Scientist: The target is a DUF721 domain-containing protein from Candidatus Uhrbacteria.

Target sequence: MGMSSMKQLVRRQIQRKQFGTAITSSQIVGWGNEFLRDVLPFDKDADARVISYKDGFLKIVTKSGSTTQYLKEFEEELRNRMMEKFQDTKLEKVIFQINRALLEELL

Starting minibinder sequence: SLAEEARRVDELDRLKGRFRDAWHERKRDGLSPAIEREMRSALAGMQRELRELQRIAGSARARFFARVFARQIRRKERAVA

This is the structural model for those sequences.
Amino acid sequence: MGMSSMKQLVRRQIQRKQFGTAITSSQIVGWGNEFLRDVLPFDKDADARVISYKDGFLKIVTKSGSTTQYLKEFEEELRNRMMEKFQDTKLEKVIFQINRALLEELL
Amino acid sequence: SLAEEARRVDELDRLKGRFRDAWHERKRDGLSPAIEREMRSALAGMQRELRELQRIAGSARARFFARVFARQIRRKERAVA
């Protein structure tokens, strides 16, 4: 009895978002950061972060050229997994920006 | 089986977390014999679990994680060498 109305309201809001809007950049950025957590070997938040997705361009800030080169090895897998997860989304390009100071600010 | 694949991936993820915690402790407090033992122990466990996952992996998900963990383990090996 007690939980049905709140859970139903939340469920309907989720359904309305699915029917009324395209997949948001926020959802893609969140998923992208989970992908980075899966593939980075050390402390993900200190090493790299997806900061935006717009018009097919995914921006990733990294701490160093070494981290960038490591993540480039996963670019095709990232593309494939993103298209599986977000079926109407296309990844045109992954943009890497080396900026340790920005990563430290985002901590 | 799919269940065994999932168990191996879960154990690899747990061991990665143990390594990450020791790595963070090393950064905070400096390297100690206890921290080094923990990093090496977690890494050895990951190496064992990866070999089993590679042997049994039939699903696309299991094969993806086998590739991911293999690359991560190589990076960790260099870092503790």

Colleague: Every structure and outcome here is computed rather than measured, with effects drawn from comparing predicted interfaces.

Scientist: Up, down, or flat: how does R20E in the binder affect predicted binding?

Colleague: Down. Binder Arg20, on helix 1, only grazes target Phe42 and Asp43. Glutamate might repel that aspartate, but the mutant has no reliable pose to confirm it. The starting design remains the reference.

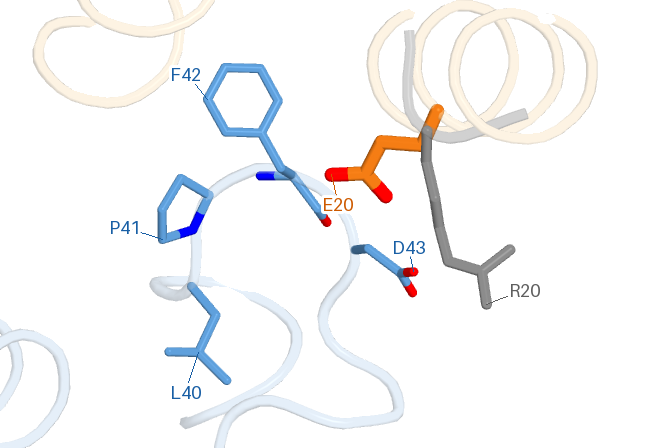
R20E, with the old side chain gray, the new one orange, and target Leu40 to Asp43 blue. Throughout, dashed lines are the polar contacts of just the one model drawn; some don't hold up in repeat predictions, and the text doesn't count them.

Scientist: Do F19L, Q72S and R75M together improve or worsen modelled binding?

Colleague: They worsen it. Binder Phe19 and Arg75 rest against target Phe42, while Gln72 on binder helix 3 hydrogen-bonds to the backbone of target Asp38 and Val39. Smaller side chains may lose that grip, though the mutant's placement is uncertain.

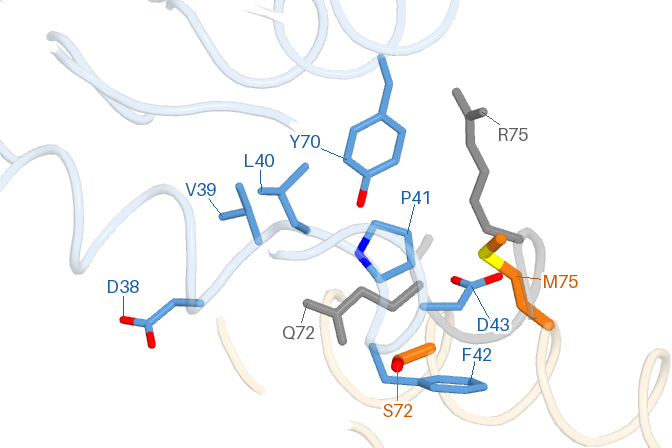
Q72S and R75M beside target Asp38 to Asp43 and Tyr70.

Scientist: What happens to binding with R71E?

Colleague: It is predicted to go down. Binder Arg71, on helix 3, lies against target Phe74. The mutant cannot be placed confidently, but a shorter, negative side chain may be unwelcome near target Glu73.

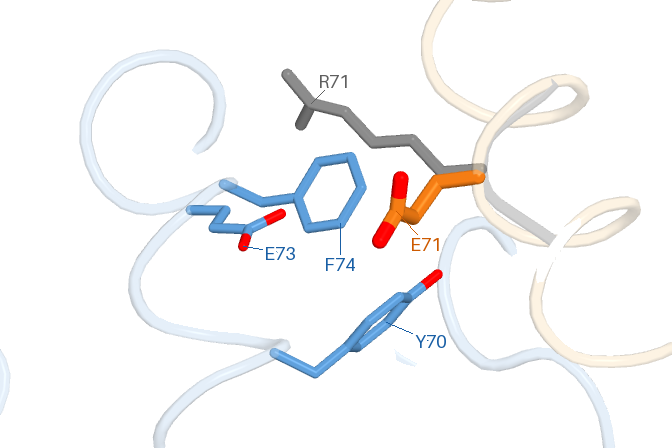
R71E beside target Tyr70, Glu73 and Phe74.

Scientist: Does computed binding rise after K76R?

Colleague: No, it falls. Binder Lys76, on helix 3, hydrogen-bonds to the backbone of target Pro41. Arginine keeps the charge but yields no dependable pose, so the contacts leave this loss unexplained.

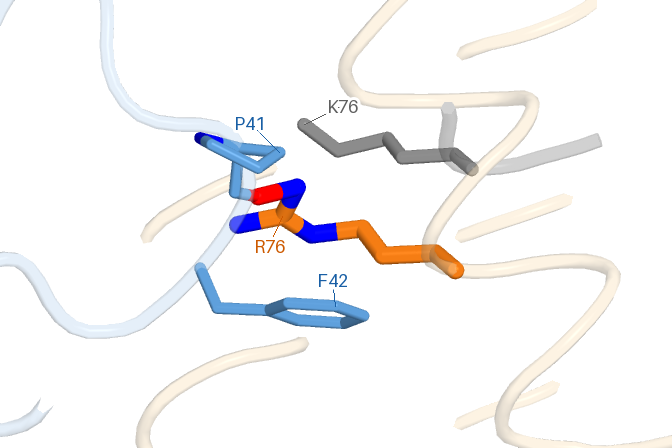
K76R beside target Pro41 and Phe42.

Scientist: Tell me what D13F does to predicted affinity.

Colleague: It raises it greatly. Binder Asp13, on helix 1, has no steady partner, whereas phenylalanine packs against target Asp38 and Val39. Covering that patch while removing a negative charge near an aspartate plausibly helps. The pose also shifts: binder His24 gains a hydrogen bond to target Asp45, and binder Arg20 meets target Arg37, while some helix 3 packing is lost. This mutant becomes the reference.

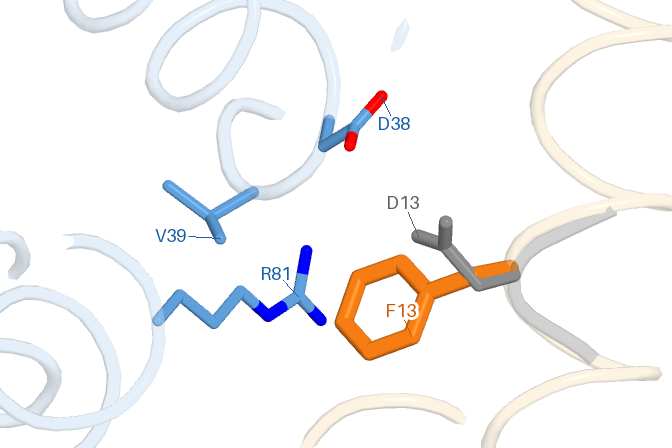
D13F beside target Asp38, Val39 and Arg81, with the old binder laid onto the new pose.

Scientist: Up, down, or flat for R20Q, F65M and R75M?

Colleague: Far down, in the prediction. Binder Met65 loses the phenylalanine's packing on target Phe74 and Glu77, and binder Met75 loses the arginine's salt bridge to target Asp43. Binder Gln20 trades target Arg37 for contacts with Phe42, apparently without making up the difference.

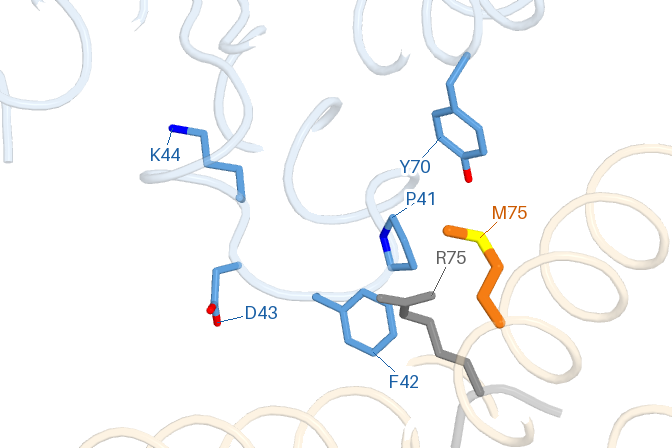
R75M beside target Pro41 to Lys44 and Tyr70.

Scientist: Do I35V, Q72E and K76A improve or worsen predicted binding?

Colleague: They improve it. Binder Gln72 hydrogen-bonds to target Tyr70 and the Val39 backbone; glutamate instead nestles against target Pro41 and Phe42, bonding to the latter's backbone. Binder Ala76 only brushes Phe42, where lysine packs, and binder position 35, on helix 2, has no steady contact either way. A better fit to the target loop is plausible, but no substitution is isolated. All three join the reference.

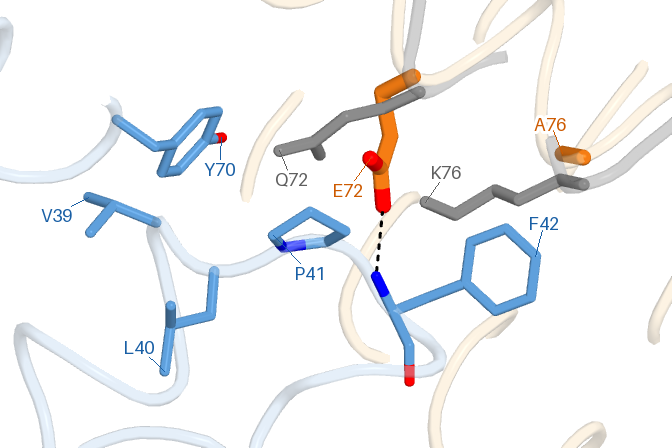
Q72E and K76A beside target Val39 to Phe42 and Tyr70.

Scientist: What happens with F13D, E72Q and A76K?

Colleague: Binding is expected to drop sharply. Binder position 13 loses its packing on target Asp38 and Val39, the pose shifts, and binder Gln72 and Lys76 resume their original backbone bonds. Only I35V remains from the accepted substitutions, so it seems unable to sustain the gains alone.

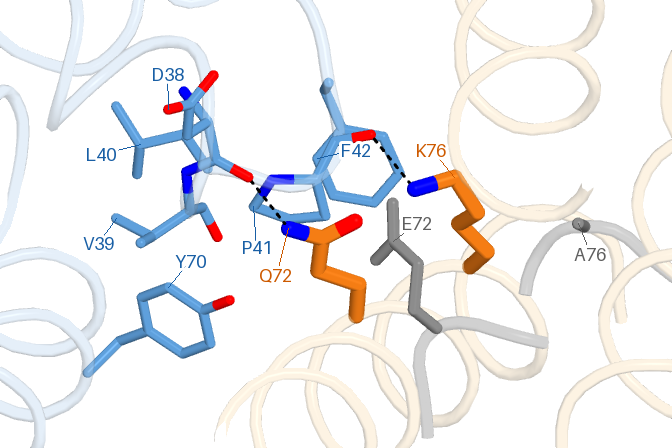
E72Q and A76K beside target Asp38 to Phe42 and Tyr70.

Scientist: Does modelled binding rise after H24K?

Colleague: No, it stays about flat. On binder helix 1, lysine replaces the histidine's hydrogen bond to target Asp45 with a salt bridge, but binder Arg20 loses its own bridge to that aspartate. The changes may cancel. The reference keeps His24.

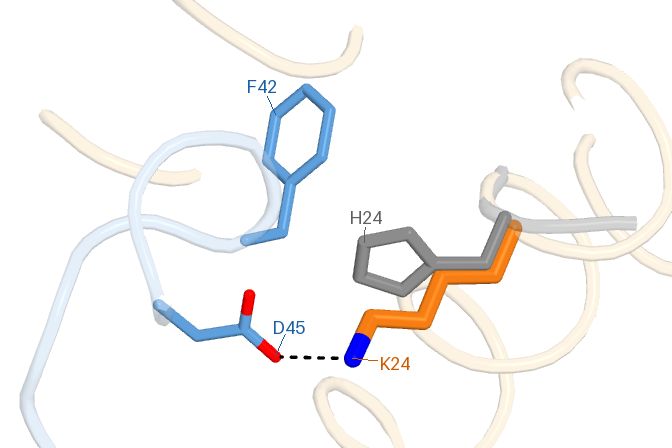
H24K beside target Phe42 and Asp45.

Scientist: Tell me what F13Y, H24R and F64H do to predicted affinity.

Colleague: They lower it. Binder Tyr13 still covers target Asp38 and Val39. Binder Arg24 pairs with target Asp45 but approaches the positive Arg37. On helix 3, binder Phe64 packs against target Glu73 and Phe74, while histidine merely skims Glu73. Lost packing, repulsion or the added hydroxyl could each contribute.

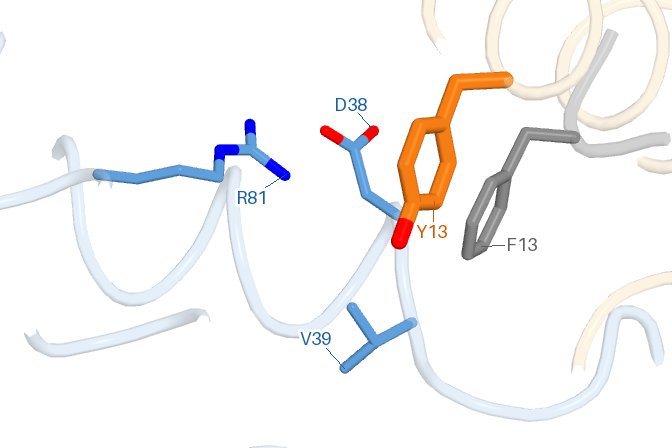
F13Y beside target Asp38, Val39 and Arg81.

Scientist: Is computed binding up, down, or flat with F13D, R75I and A76L?

Colleague: Far down. Binder Asp13 finds a salt bridge with target Arg81 but gives up the ring's packing. Binder Ile75 and Leu76 both touch target Phe42, yet the arginine's contacts with target Pro41 and Asp43 disappear. The new contacts seem a poor exchange.

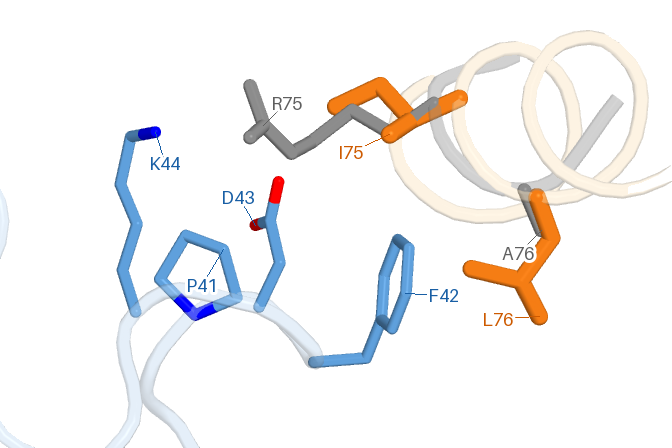
R75I and A76L beside target Pro41 to Lys44.

Scientist: Do F19T, E72V and R75A improve or worsen binding?

Colleague: They are predicted to worsen it greatly. Binder Thr19 and Ala75 still reach target Phe42, but binder Val72 hardly does. The bond to that residue's backbone and the salt bridge to target Asp43 are gone, suggesting that small side chains cannot hold this loop as well.

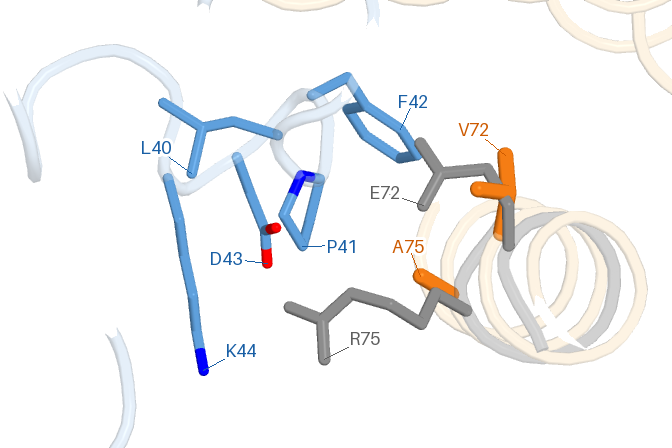
R75A and E72V beside target Leu40 to Lys44.

Scientist: What happens with F19Y, R20A and R61A?

Colleague: Modelled binding falls steeply. In the reference, binder Phe19 touches target Phe42, and binder Arg20 and Arg61 form salt bridges with target Asp45 and Glu77, respectively. Alanines cannot supply those bridges, which may matter, although no trustworthy pose emerges.

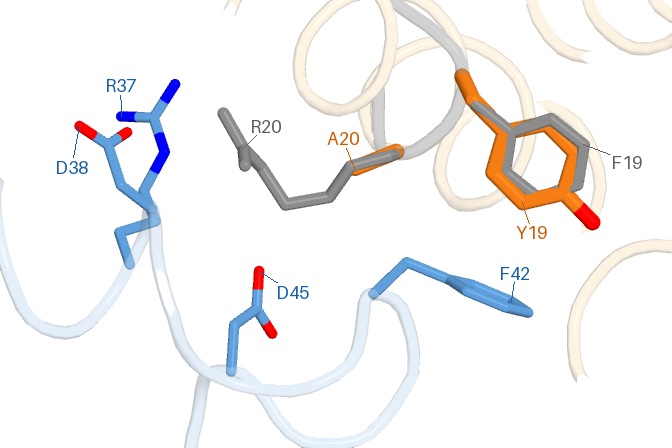
R20A and F19Y beside target Arg37, Asp38, Phe42 and Asp45, with the mutant laid onto the reference pose.

Scientist: Does predicted binding rise after R20E, F64Y and A79E?

Colleague: No, it falls a long way. Binder Glu20 gains a salt bridge with target Arg37 but faces the like charge of target Asp45. Binder Tyr64 keeps target Phe74 and loses Glu73, while binder Glu79 touches target Phe42 as alanine does. Extra negative charge may suit this acidic loop poorly.

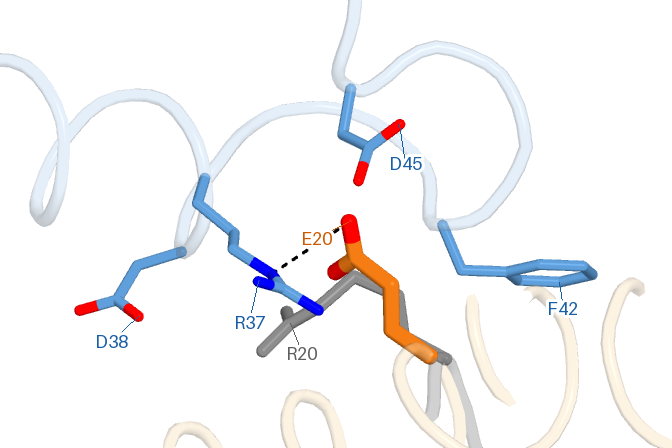
R20E beside target Arg37, Asp38, Phe42 and Asp45.

Scientist: Tell me what E72Y does to computed affinity.

Colleague: It lowers it. Binder Tyr72 keeps contact with target Pro41 but loses both the packing and the backbone bond at Phe42. Binder Arg20 also parts from target Asp45. The bulky ring probably cannot reproduce glutamate's fit.

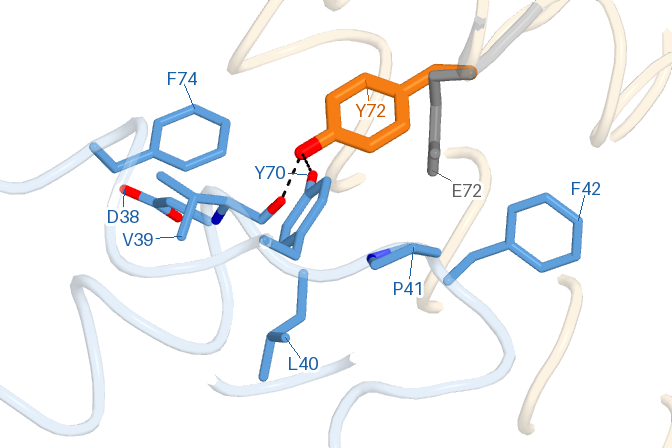
E72Y beside target Asp38 to Phe42, Tyr70 and Phe74.

Scientist: Up, down, or flat for K16Q, D21Y and F64K?

Colleague: Predicted binding goes far down. In the reference, binder Lys16 hydrogen-bonds to the backbone of target Asp38 and Leu40, binder Asp21 pairs with target Arg37, and binder Phe64 rests on target Glu73 and Phe74. All could be disrupted, but the mutant's pose is too uncertain to tell.

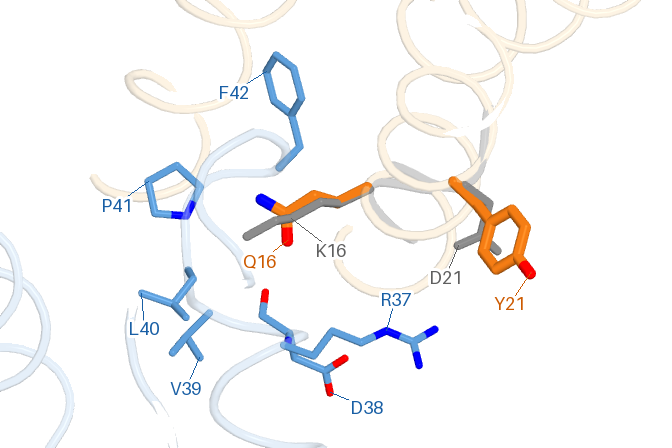
D21Y and K16Q beside target Arg37 to Phe42, with the mutant laid onto the reference pose.

Scientist: Do K16A, R20M and R75M improve or worsen modelled binding?

Colleague: They worsen it greatly. They remove the positive groups that bond to the target backbone at Asp38 and Leu40 and pair with target Asp45 and Asp43. Nonpolar side chains presumably cannot stand in, though there is no convincing pose to inspect.

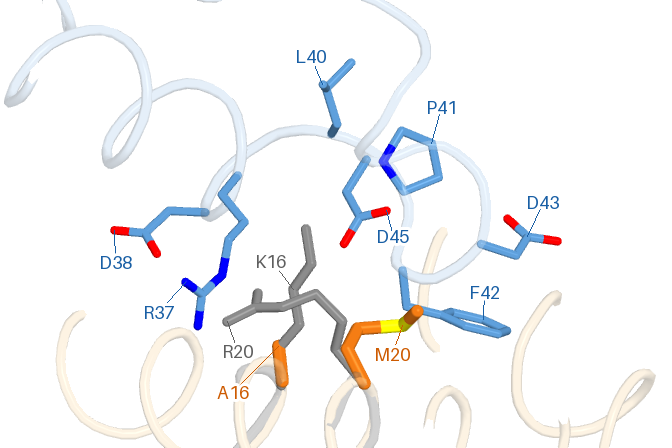
R20M and K16A near target Arg37, Asp38, Leu40, Phe42 and Asp45, with the mutant laid onto the reference pose.

Scientist: Which design comes out best overall?

Colleague: The one carrying D13F, I35V, Q72E and K76A. It has a confidently modelled interface and is predicted to bind far better than the start.

Final sequence: SLAEEARRVDELFRLKGRFRDAWHERKRDGLSPAVEREMRSALAGMQRELRELQRIAGSARARFFARVFAREIRRAERAVA

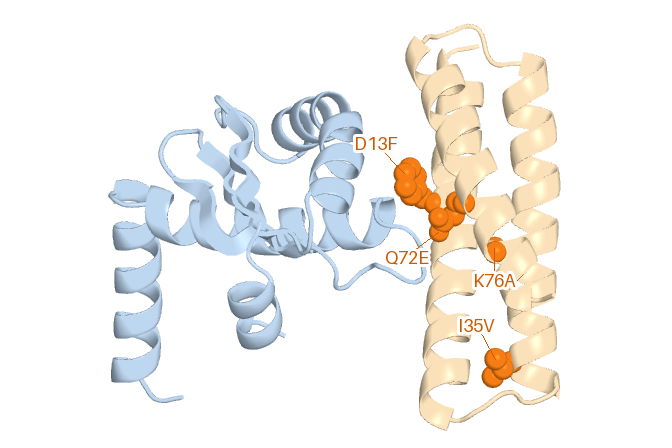
The final complex, with the target pale blue, the binder pale orange, and side chains that differ from the start as orange spheres.

Scientist: What does this target want from a binder?

Colleague: The predictions favor nonpolar packing bordered by well-placed charges. The clearest gain is phenylalanine at binder position 13, over target Asp38 and Val39. Binder Phe19, Trp23 and Ala79 surround target Phe42, while binder Phe64, Phe65 and Val68 gather on target Phe74.

Among polar contacts, the favored design uses binder Lys16 and Glu72 to bond to the target backbone. Binder Arg20, Arg61 and Arg75 pair with target Asp45, Glu77 and Asp43, respectively, and binder Asp21 with target Arg37. Histidine and lysine serve about equally at binder position 24.

Single substitutions in the binder argue against aspartate at 13, tyrosine at 72 and, in the starting design, glutamate at 20 or 71 and arginine at 76. The predictions also disfavor stripping the binder's positive charges or replacing its interface phenylalanines, though that evidence comes largely from combined substitutions, so each position's share is uncertain.